The target is calmodulin, the eukaryotic calcium sensor: MADQLTDEQISEFKEAFSLFDKDGDGCITTKELGTVMRSLGQNPTEAELQDMINEVDADGNGTIDFPEFLNLMARKMKDTDSEEELKEAFRVFDKDQNGFISAAELRHVMTNLGEKLTDEEVDEMIREADVDGDGQINYDEFVKVMMAK

The starting binder is an antibody Fv: VH: EVQLLESGGGLVQPGGSLRLSCAASGFDFDDFRMSWVRQAPGKGLEWVSSIRKSGGGTYYADSVKGRFTISRDNSKNTLYLQMNSLRAEDTAVYYCARAGDPEFGDGYVMAVWGQGTTVTVSS VL: QAVLTQPASLSASPGASASLTCTLRSGISVRIDYIYWYQQKPGSPPQYLLRYFSDSDKQQGSGVPSRFSGSKDASANAGILLISGLQSEDEADYYCMIGNKKRAVFGGGTKLTVL

Folding the sequences together gives this model.
């Protein structure tokens, strides 16, 4: 939701948006969406960009206005903030600072954060993330898989 | 000095067609988005359609989509609205408006308006 | 639910102030929209008054007196047109407008009577 952005963020985003609004028409092209978002520190995938374009370009005119852009930015940033929050929670248990935690520690963090996944879903994700079967999980990669769901 | 002059209004029967024109002067027509806004007798303003400065991007209110076609001829500084399959509820004064403010990246502001042309759809 | 809601009428005395509201429907935030205001007198086309996004991003229309100003009430999800020092010529219909999904959307209008 874009109404959770600070006034400073909105001003920054308007400045960046304006640089790509070459015609001064209050719009950017859908082809420019990824570039504008990357200039503001976001890294959407091609699949995410296509979903954003489909959401806002129902008429097929290839344009995005500023309020639409702000809403897309706010949603993407909320997803990014959630990812970093989870990584930080897992990092607390990474005493060796090697990027890995045990499956038991990972499950403990997931339970304490009140996440919405069932035990079966967590178990499946842990099995997929524990590629070597040694009980050590790369939590940066686990978070990426979890946020994709 | 900046002027928009609408023409082409009149009385037409339901199901009929009418083409409105808006002649622009006193500014660089090619730099601006243009809009049509209508007002039924005793009612408020209703946006009808907009067209981007190149003519390639068009937008329509749901109430007119599929029946009305906005176009422009930048060589003649003229905006058009082709209205087909007219209905009684299309009866209104139709205003031409210069939309947007390219210097400030605004695509919506309607800072210049014409005097309007009246369309009456009646049996 | 209408995208923009304005009260149908408002009365105020000469010399007083009038505060005209334009409430955006749930799901559309006033914080991220420019709010445009237009005045219309009987028999005349609308006239652009001003737009407001924030105190640092606003514009007065050409020739529009400074006693007309815009603001927002975020808790009410509303744009506000303030007219101070009301004069008899301010009696008119007032419309708010936003850009929404690349379309312009007008409110229903408020008839201001100066008594």

The site lies in calmodulin's N-terminal half. Its loops carry the acidic Asp23, Asp25 and Asp59, and short strands supply Cys27, Thr63 and Asp65. Its helices mix nonpolar residues (Ile10, Phe66, Pro67, Leu70) with charged ones (Asp3, Asp7, Lys14, Glu68).

Binder residues are marked VH or VL and numbered sequentially along each chain, not by an antibody scheme; unmarked residues are calmodulin's. Each step makes a replacement in the incumbent, the best design so far. All structures and binding effects here are computed, not measured.

The first step is VH Arg52→Ser, in CDR-H2, where the arginine forms a salt bridge with Asp25. In the prediction, the variant looks like a far worse binder than the incumbent, and it is dropped. No reliable structure of the complex emerges, so the new contacts are unknown. Serine is short and uncharged, and presumably cannot replace arginine's reach toward the acidic loop.

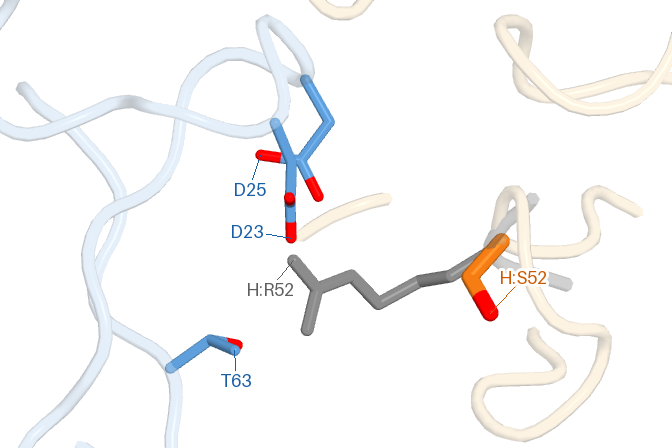
VH Arg52→Ser is shown with the old side chain in gray, the new one in orange, and calmodulin's Asp23, Asp25 and Thr63 in blue. Only one of the repeated predictions is pictured each time, with dashes for its possible hydrogen bonds; some don't hold up in repeat predictions, and the text doesn't count them.

VH Asp106→His changes a CDR-H3 residue that only grazes Gly24, Asp25 and Gly26. If this replacement were made, binding would be expected to suffer, so the incumbent stays. The histidine finds no steady partner. VH Arg52 gains a salt bridge with Asp23 and VL Lys102 meets Cys27, but VH Arg33 loses its bridge to Asp25 and VL Tyr34 its hydrogen bond to Lys14. The aspartate may help position its neighbors, which would make it useful even beside an acidic loop.

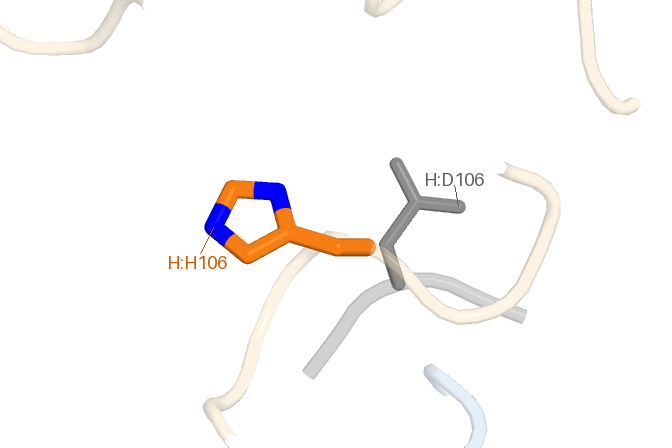
VH Asp106→His is shown with no calmodulin residue near enough to draw.

Next comes VL Lys101→His, in CDR-L3, where the lysine makes only glancing contact with Asp65 and Glu68. The predicted effect is unfavorable for binding, and the lysine is retained. The variant cannot be placed on calmodulin with confidence. Histidine is mostly neutral at physiological pH, so a plausible cost is the loss of attraction to these carboxylates, which can act without close contact.

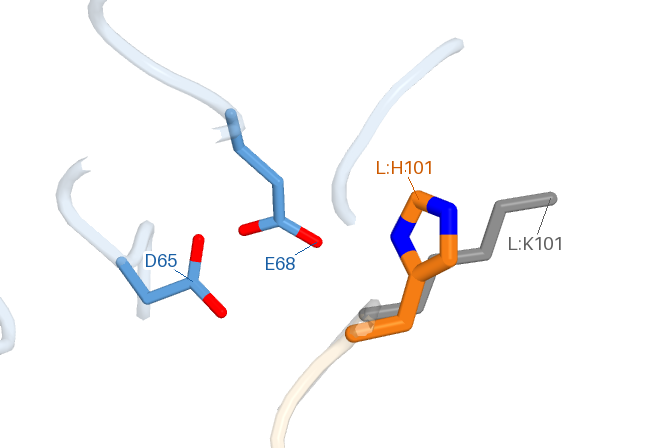
VL Lys101→His appears beside calmodulin's Asp65 and Glu68.

VL Arg31→Tyr alters a CDR-L1 residue that hydrogen-bonds to the backbone of Asp3 and Leu5 and forms a salt bridge with Asp7. For this replacement, computed binding is lower, and the incumbent stands. The tyrosine lies against Asp3, Leu5 and Ile10, with hydrogen bonds to Asp7 and the Leu5 backbone, while VL Ile32 loses contact with Pro67. The added packing apparently does not repay the exchange of a charge pair for a neutral hydrogen bond.

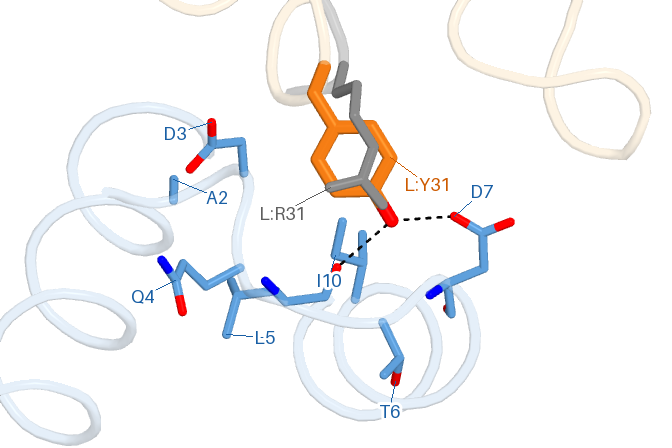
VL Arg31→Tyr is drawn with calmodulin's N-terminal stretch, including Asp3, Leu5, Asp7 and Ile10.

In CDR-L2, VL Asp57→Trp replaces the salt-bridge partner of Lys14. The modelled variant looks like a worse binder than the incumbent and is set aside. Tryptophan rests against Lys14 and Glu15, but the bridge is gone, as is the hydrogen bond from VL Tyr34 to Lys14. Packing also lapses between VH Tyr59 and Asn61 and between VL Lys102 and Asp65. Besides removing a charge, the bulky ring may shift how the whole Fv sits.

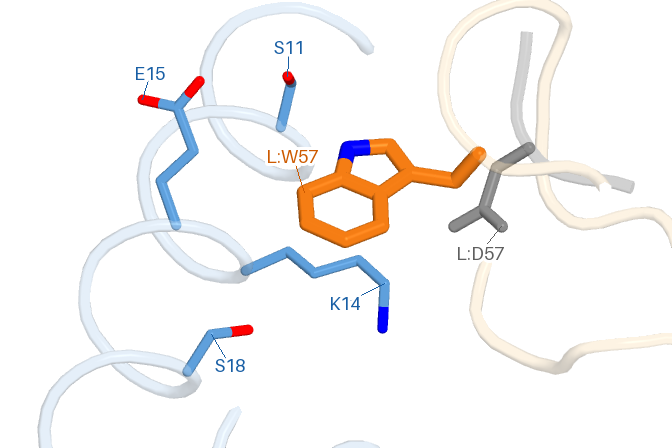
VL Asp57→Trp is shown near calmodulin's Ser11, Lys14, Glu15 and Ser18.

VL Ser29→Lys puts a positive charge in CDR-L1, where the serine just brushes Asp3. If it were made, binding would be severely compromised, according to the prediction, so the serine stays. There is no trustworthy bound structure to explain why. The loop may need a small residue here; a nearby acid is evidently no guarantee that lysine will fit.

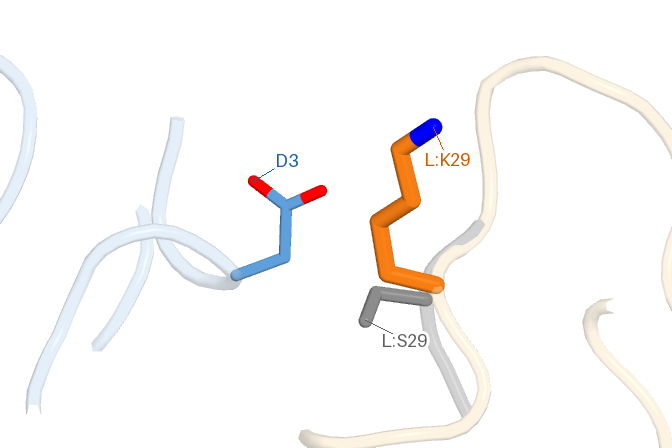
VL Ser29→Lys appears with calmodulin's Asp3.

VL Lys101→Ser returns to the lysine at the fringe of Asp65 and Glu68. The computed effect on binding is unfavorable, and the incumbent is unchanged. The bound arrangement is again uncertain. Since both a ring and a small polar side chain fall short here, the missing positive charge is the simplest shared explanation.

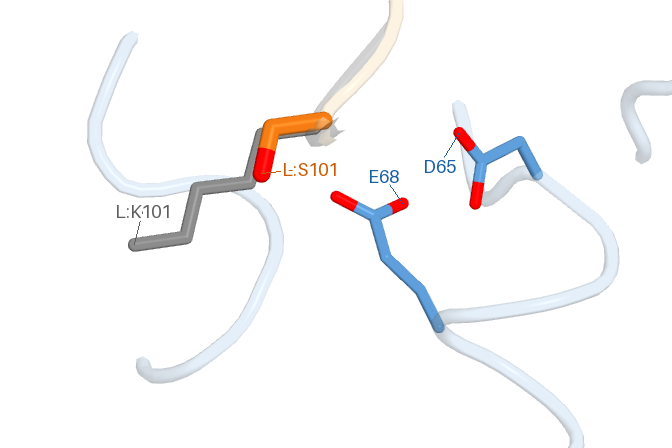
VL Lys101→Ser is drawn beside calmodulin's Asp65 and Glu68.

VL Arg31→Gly removes the side chain that reaches Asp7 and the backbone of Asp3 and Leu5. For this replacement, predicted binding is far lower, and the arginine is kept. No dependable pose is found. Tyrosine preserves some hydrogen bonding here and costs less, whereas glycine offers no side-chain contacts and may also loosen the loop.

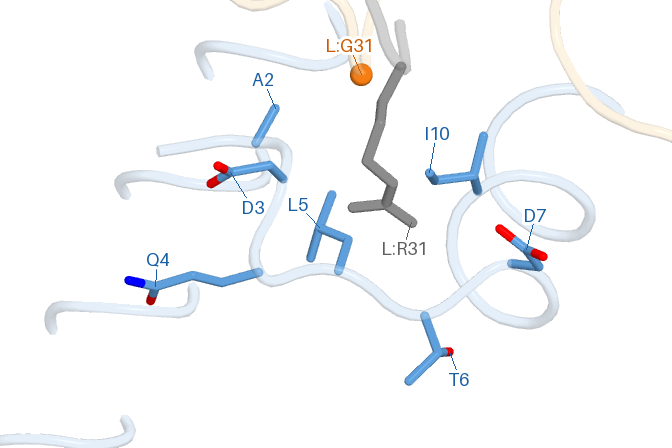
VL Arg31→Gly is shown with calmodulin's Ala2 through Asp7 and Ile10.

VL Lys102→Tyr changes a well-connected CDR-L3 residue. The lysine hydrogen-bonds to the backbone of Val56 and Thr63, lies along Thr63 and Asp65, and pairs with Glu68, while its own backbone bonds to Asp65. The variant is predicted to be a far worse binder than the incumbent and is discarded. Its contacts cannot be assigned reliably. A rigid, neutral ring probably cannot imitate a flexible chain that delivers a positive charge among oxygen atoms.

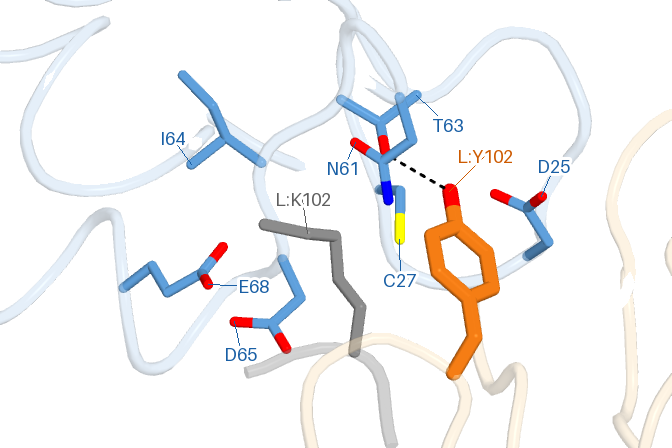
VL Lys102→Tyr is shown among calmodulin residues including Thr63, Asp65 and Glu68.

VH Arg33→Ala shortens a CDR-H1 residue that rests against Asp25 and forms a salt bridge with it. With this replacement, binding would be expected to weaken, so it is not adopted. The prediction settles on no clear complex. VH Arg52 remains available, which suggests that the arginines facing Asp25 cannot fully cover for each other.

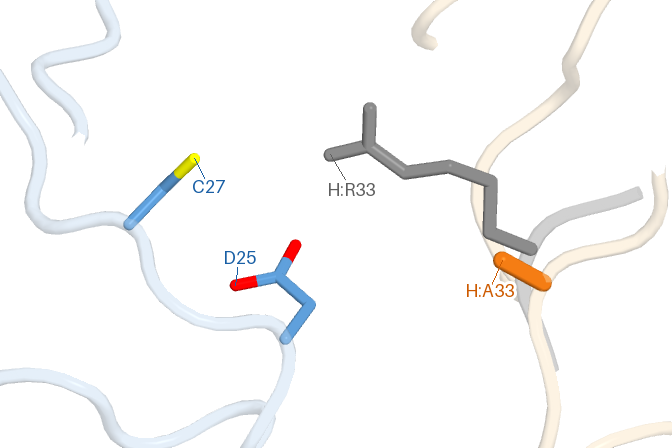
VH Arg33→Ala appears with calmodulin's Asp25 and Cys27.

VL Lys102→Val puts a small, branched side chain in place of the lysine that engages Val56, Thr63, Asp65 and Glu68. The predicted effect is strongly unfavorable for binding, and the starting design remains the incumbent. No convincing placement results. With valine faring as poorly as tyrosine, excess bulk alone is an unlikely cause; the pocket seems to need lysine's charge and reach.

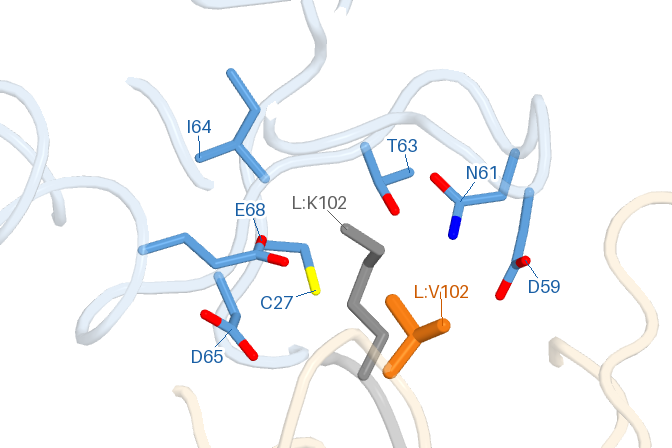
VL Lys102→Val is drawn with calmodulin residues including Asp59, Thr63, Asp65 and Glu68.

VL Asp33→Asn swaps an acid for its amide at a CDR-L1 position that lightly touches Pro67. For this replacement, predicted binding is higher, and the variant becomes the incumbent. Asparagine touches Pro67 just as lightly, and VL Lys102 gains packing against Cys27. These contacts explain little. Removing a negative charge probably eases repulsion from the acidic target while preserving the side chain's shape.

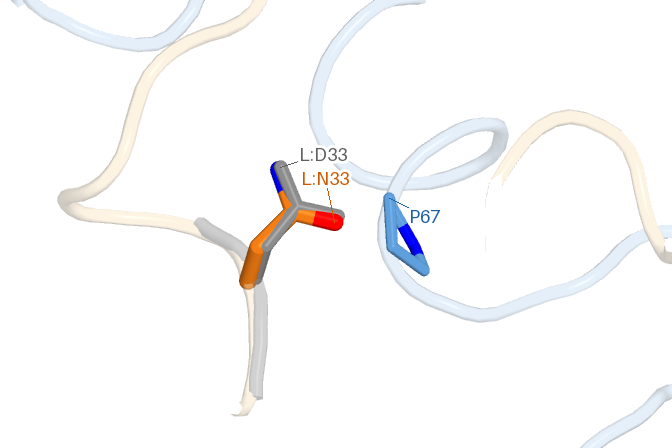
VL Asp33→Asn is shown next to calmodulin's Pro67.

On that background, VH Lys53→Arg changes a CDR-H2 residue that leans on Asp23 and hydrogen-bonds to its backbone. As modelled, the variant looks like neither a better nor a worse binder than the incumbent, so the lysine stays. Arginine still lies against Asp23, with a salt bridge in place of the backbone bond. The two interactions seem to be of similar worth here.

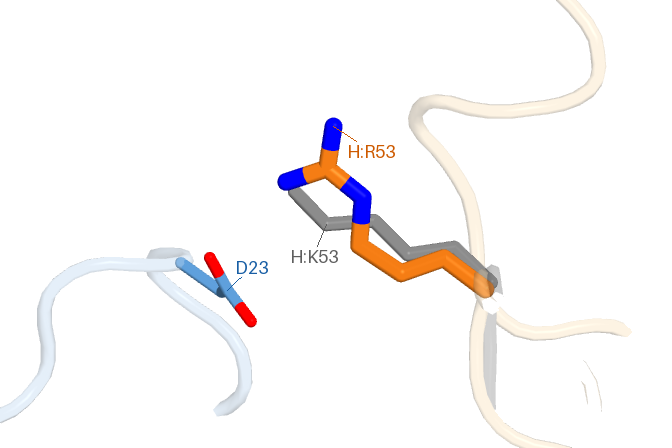
VH Lys53→Arg appears beside calmodulin's Asp23.

VL Phe53→Met, in CDR-L2, replaces a ring that sits against Ile10 in the incumbent. If it were made, binding would be expected to improve, and it is carried forward. Methionine keeps the Ile10 contact, and new packing joins VL Ile32 to Asn71, VL Tyr34 to Phe66 and VL Ser54 to Asp7. Meanwhile, VH Thr58 and VH Tyr59 let go of Asn61, and VH Tyr59 loses its hydrogen bond to Thr63. The flexible side chain may let VL settle more closely on the helices, outweighing the losses in VH.

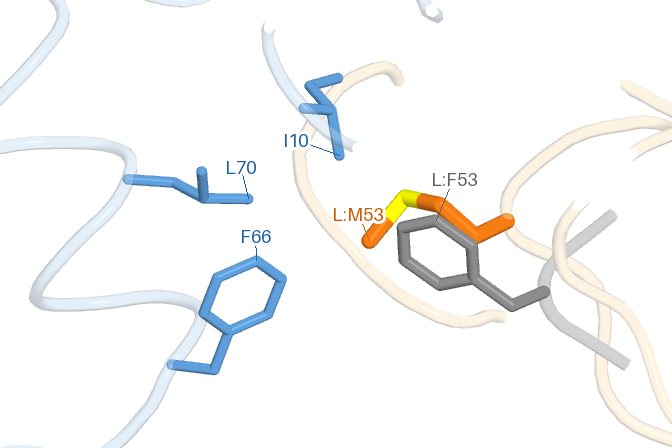
VL Phe53→Met is drawn with calmodulin's Ile10, Phe66 and Leu70.

The best design overall carries VL Asp33→Asn and VL Phe53→Met. It is predicted to bind far better than the starting design, through a confidently modelled interface.

Its sequence is: VH: EVQLLESGGGLVQPGGSLRLSCAASGFDFDDFRMSWVRQAPGKGLEWVSSIRKSGGGTYYADSVKGRFTISRDNSKNTLYLQMNSLRAEDTAVYYCARAGDPEFGDGYVMAVWGQGTTVTVSS VL: QAVLTQPASLSASPGASASLTCTLRSGISVRINYIYWYQQKPGSPPQYLLRYMSDSDKQQGSGVPSRFSGSKDASANAGILLISGLQSEDEADYYCMIGNKKRAVFGGGTKLTVL

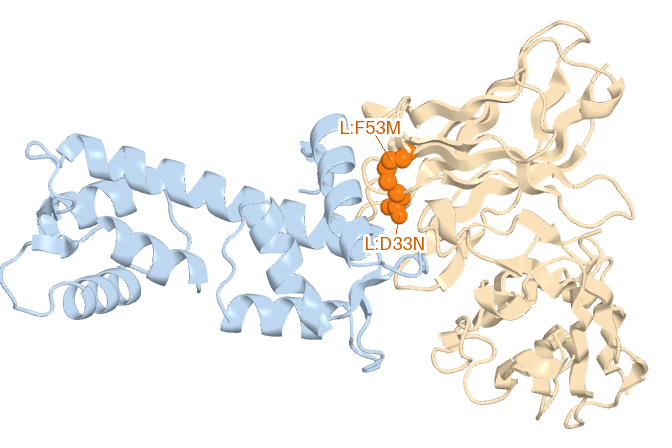
The whole final complex shows calmodulin in pale blue, the binder in pale orange, and the side chains that differ from the start as orange spheres.

Against this site, the predictions favor long, positive side chains in particular places: VL Lys102 by Glu68 and the backbone of Val56 and Thr63, VH Arg52 and VH Arg33 at Asp25, and VL Arg31 along Asp3 and Leu5. They also prefer lysine at VL position 101, despite its slight contact, and accept lysine or arginine at VH position 53. Facing the helices, they favor neutral asparagine at VL position 33 and flexible, nonpolar methionine at VL position 53, with VL Ile32 and VL Tyr34 packing nearby.

They disfavor trading those positive residues for small or aromatic ones, or placing tryptophan at VL position 57. Nor do they reward every shift toward positive charge: VL Ser29 is preferred to lysine, and VH Asp106 to histidine. Positive charge appears to help only where the loop can accommodate it and direct it toward calmodulin's oxygen atoms.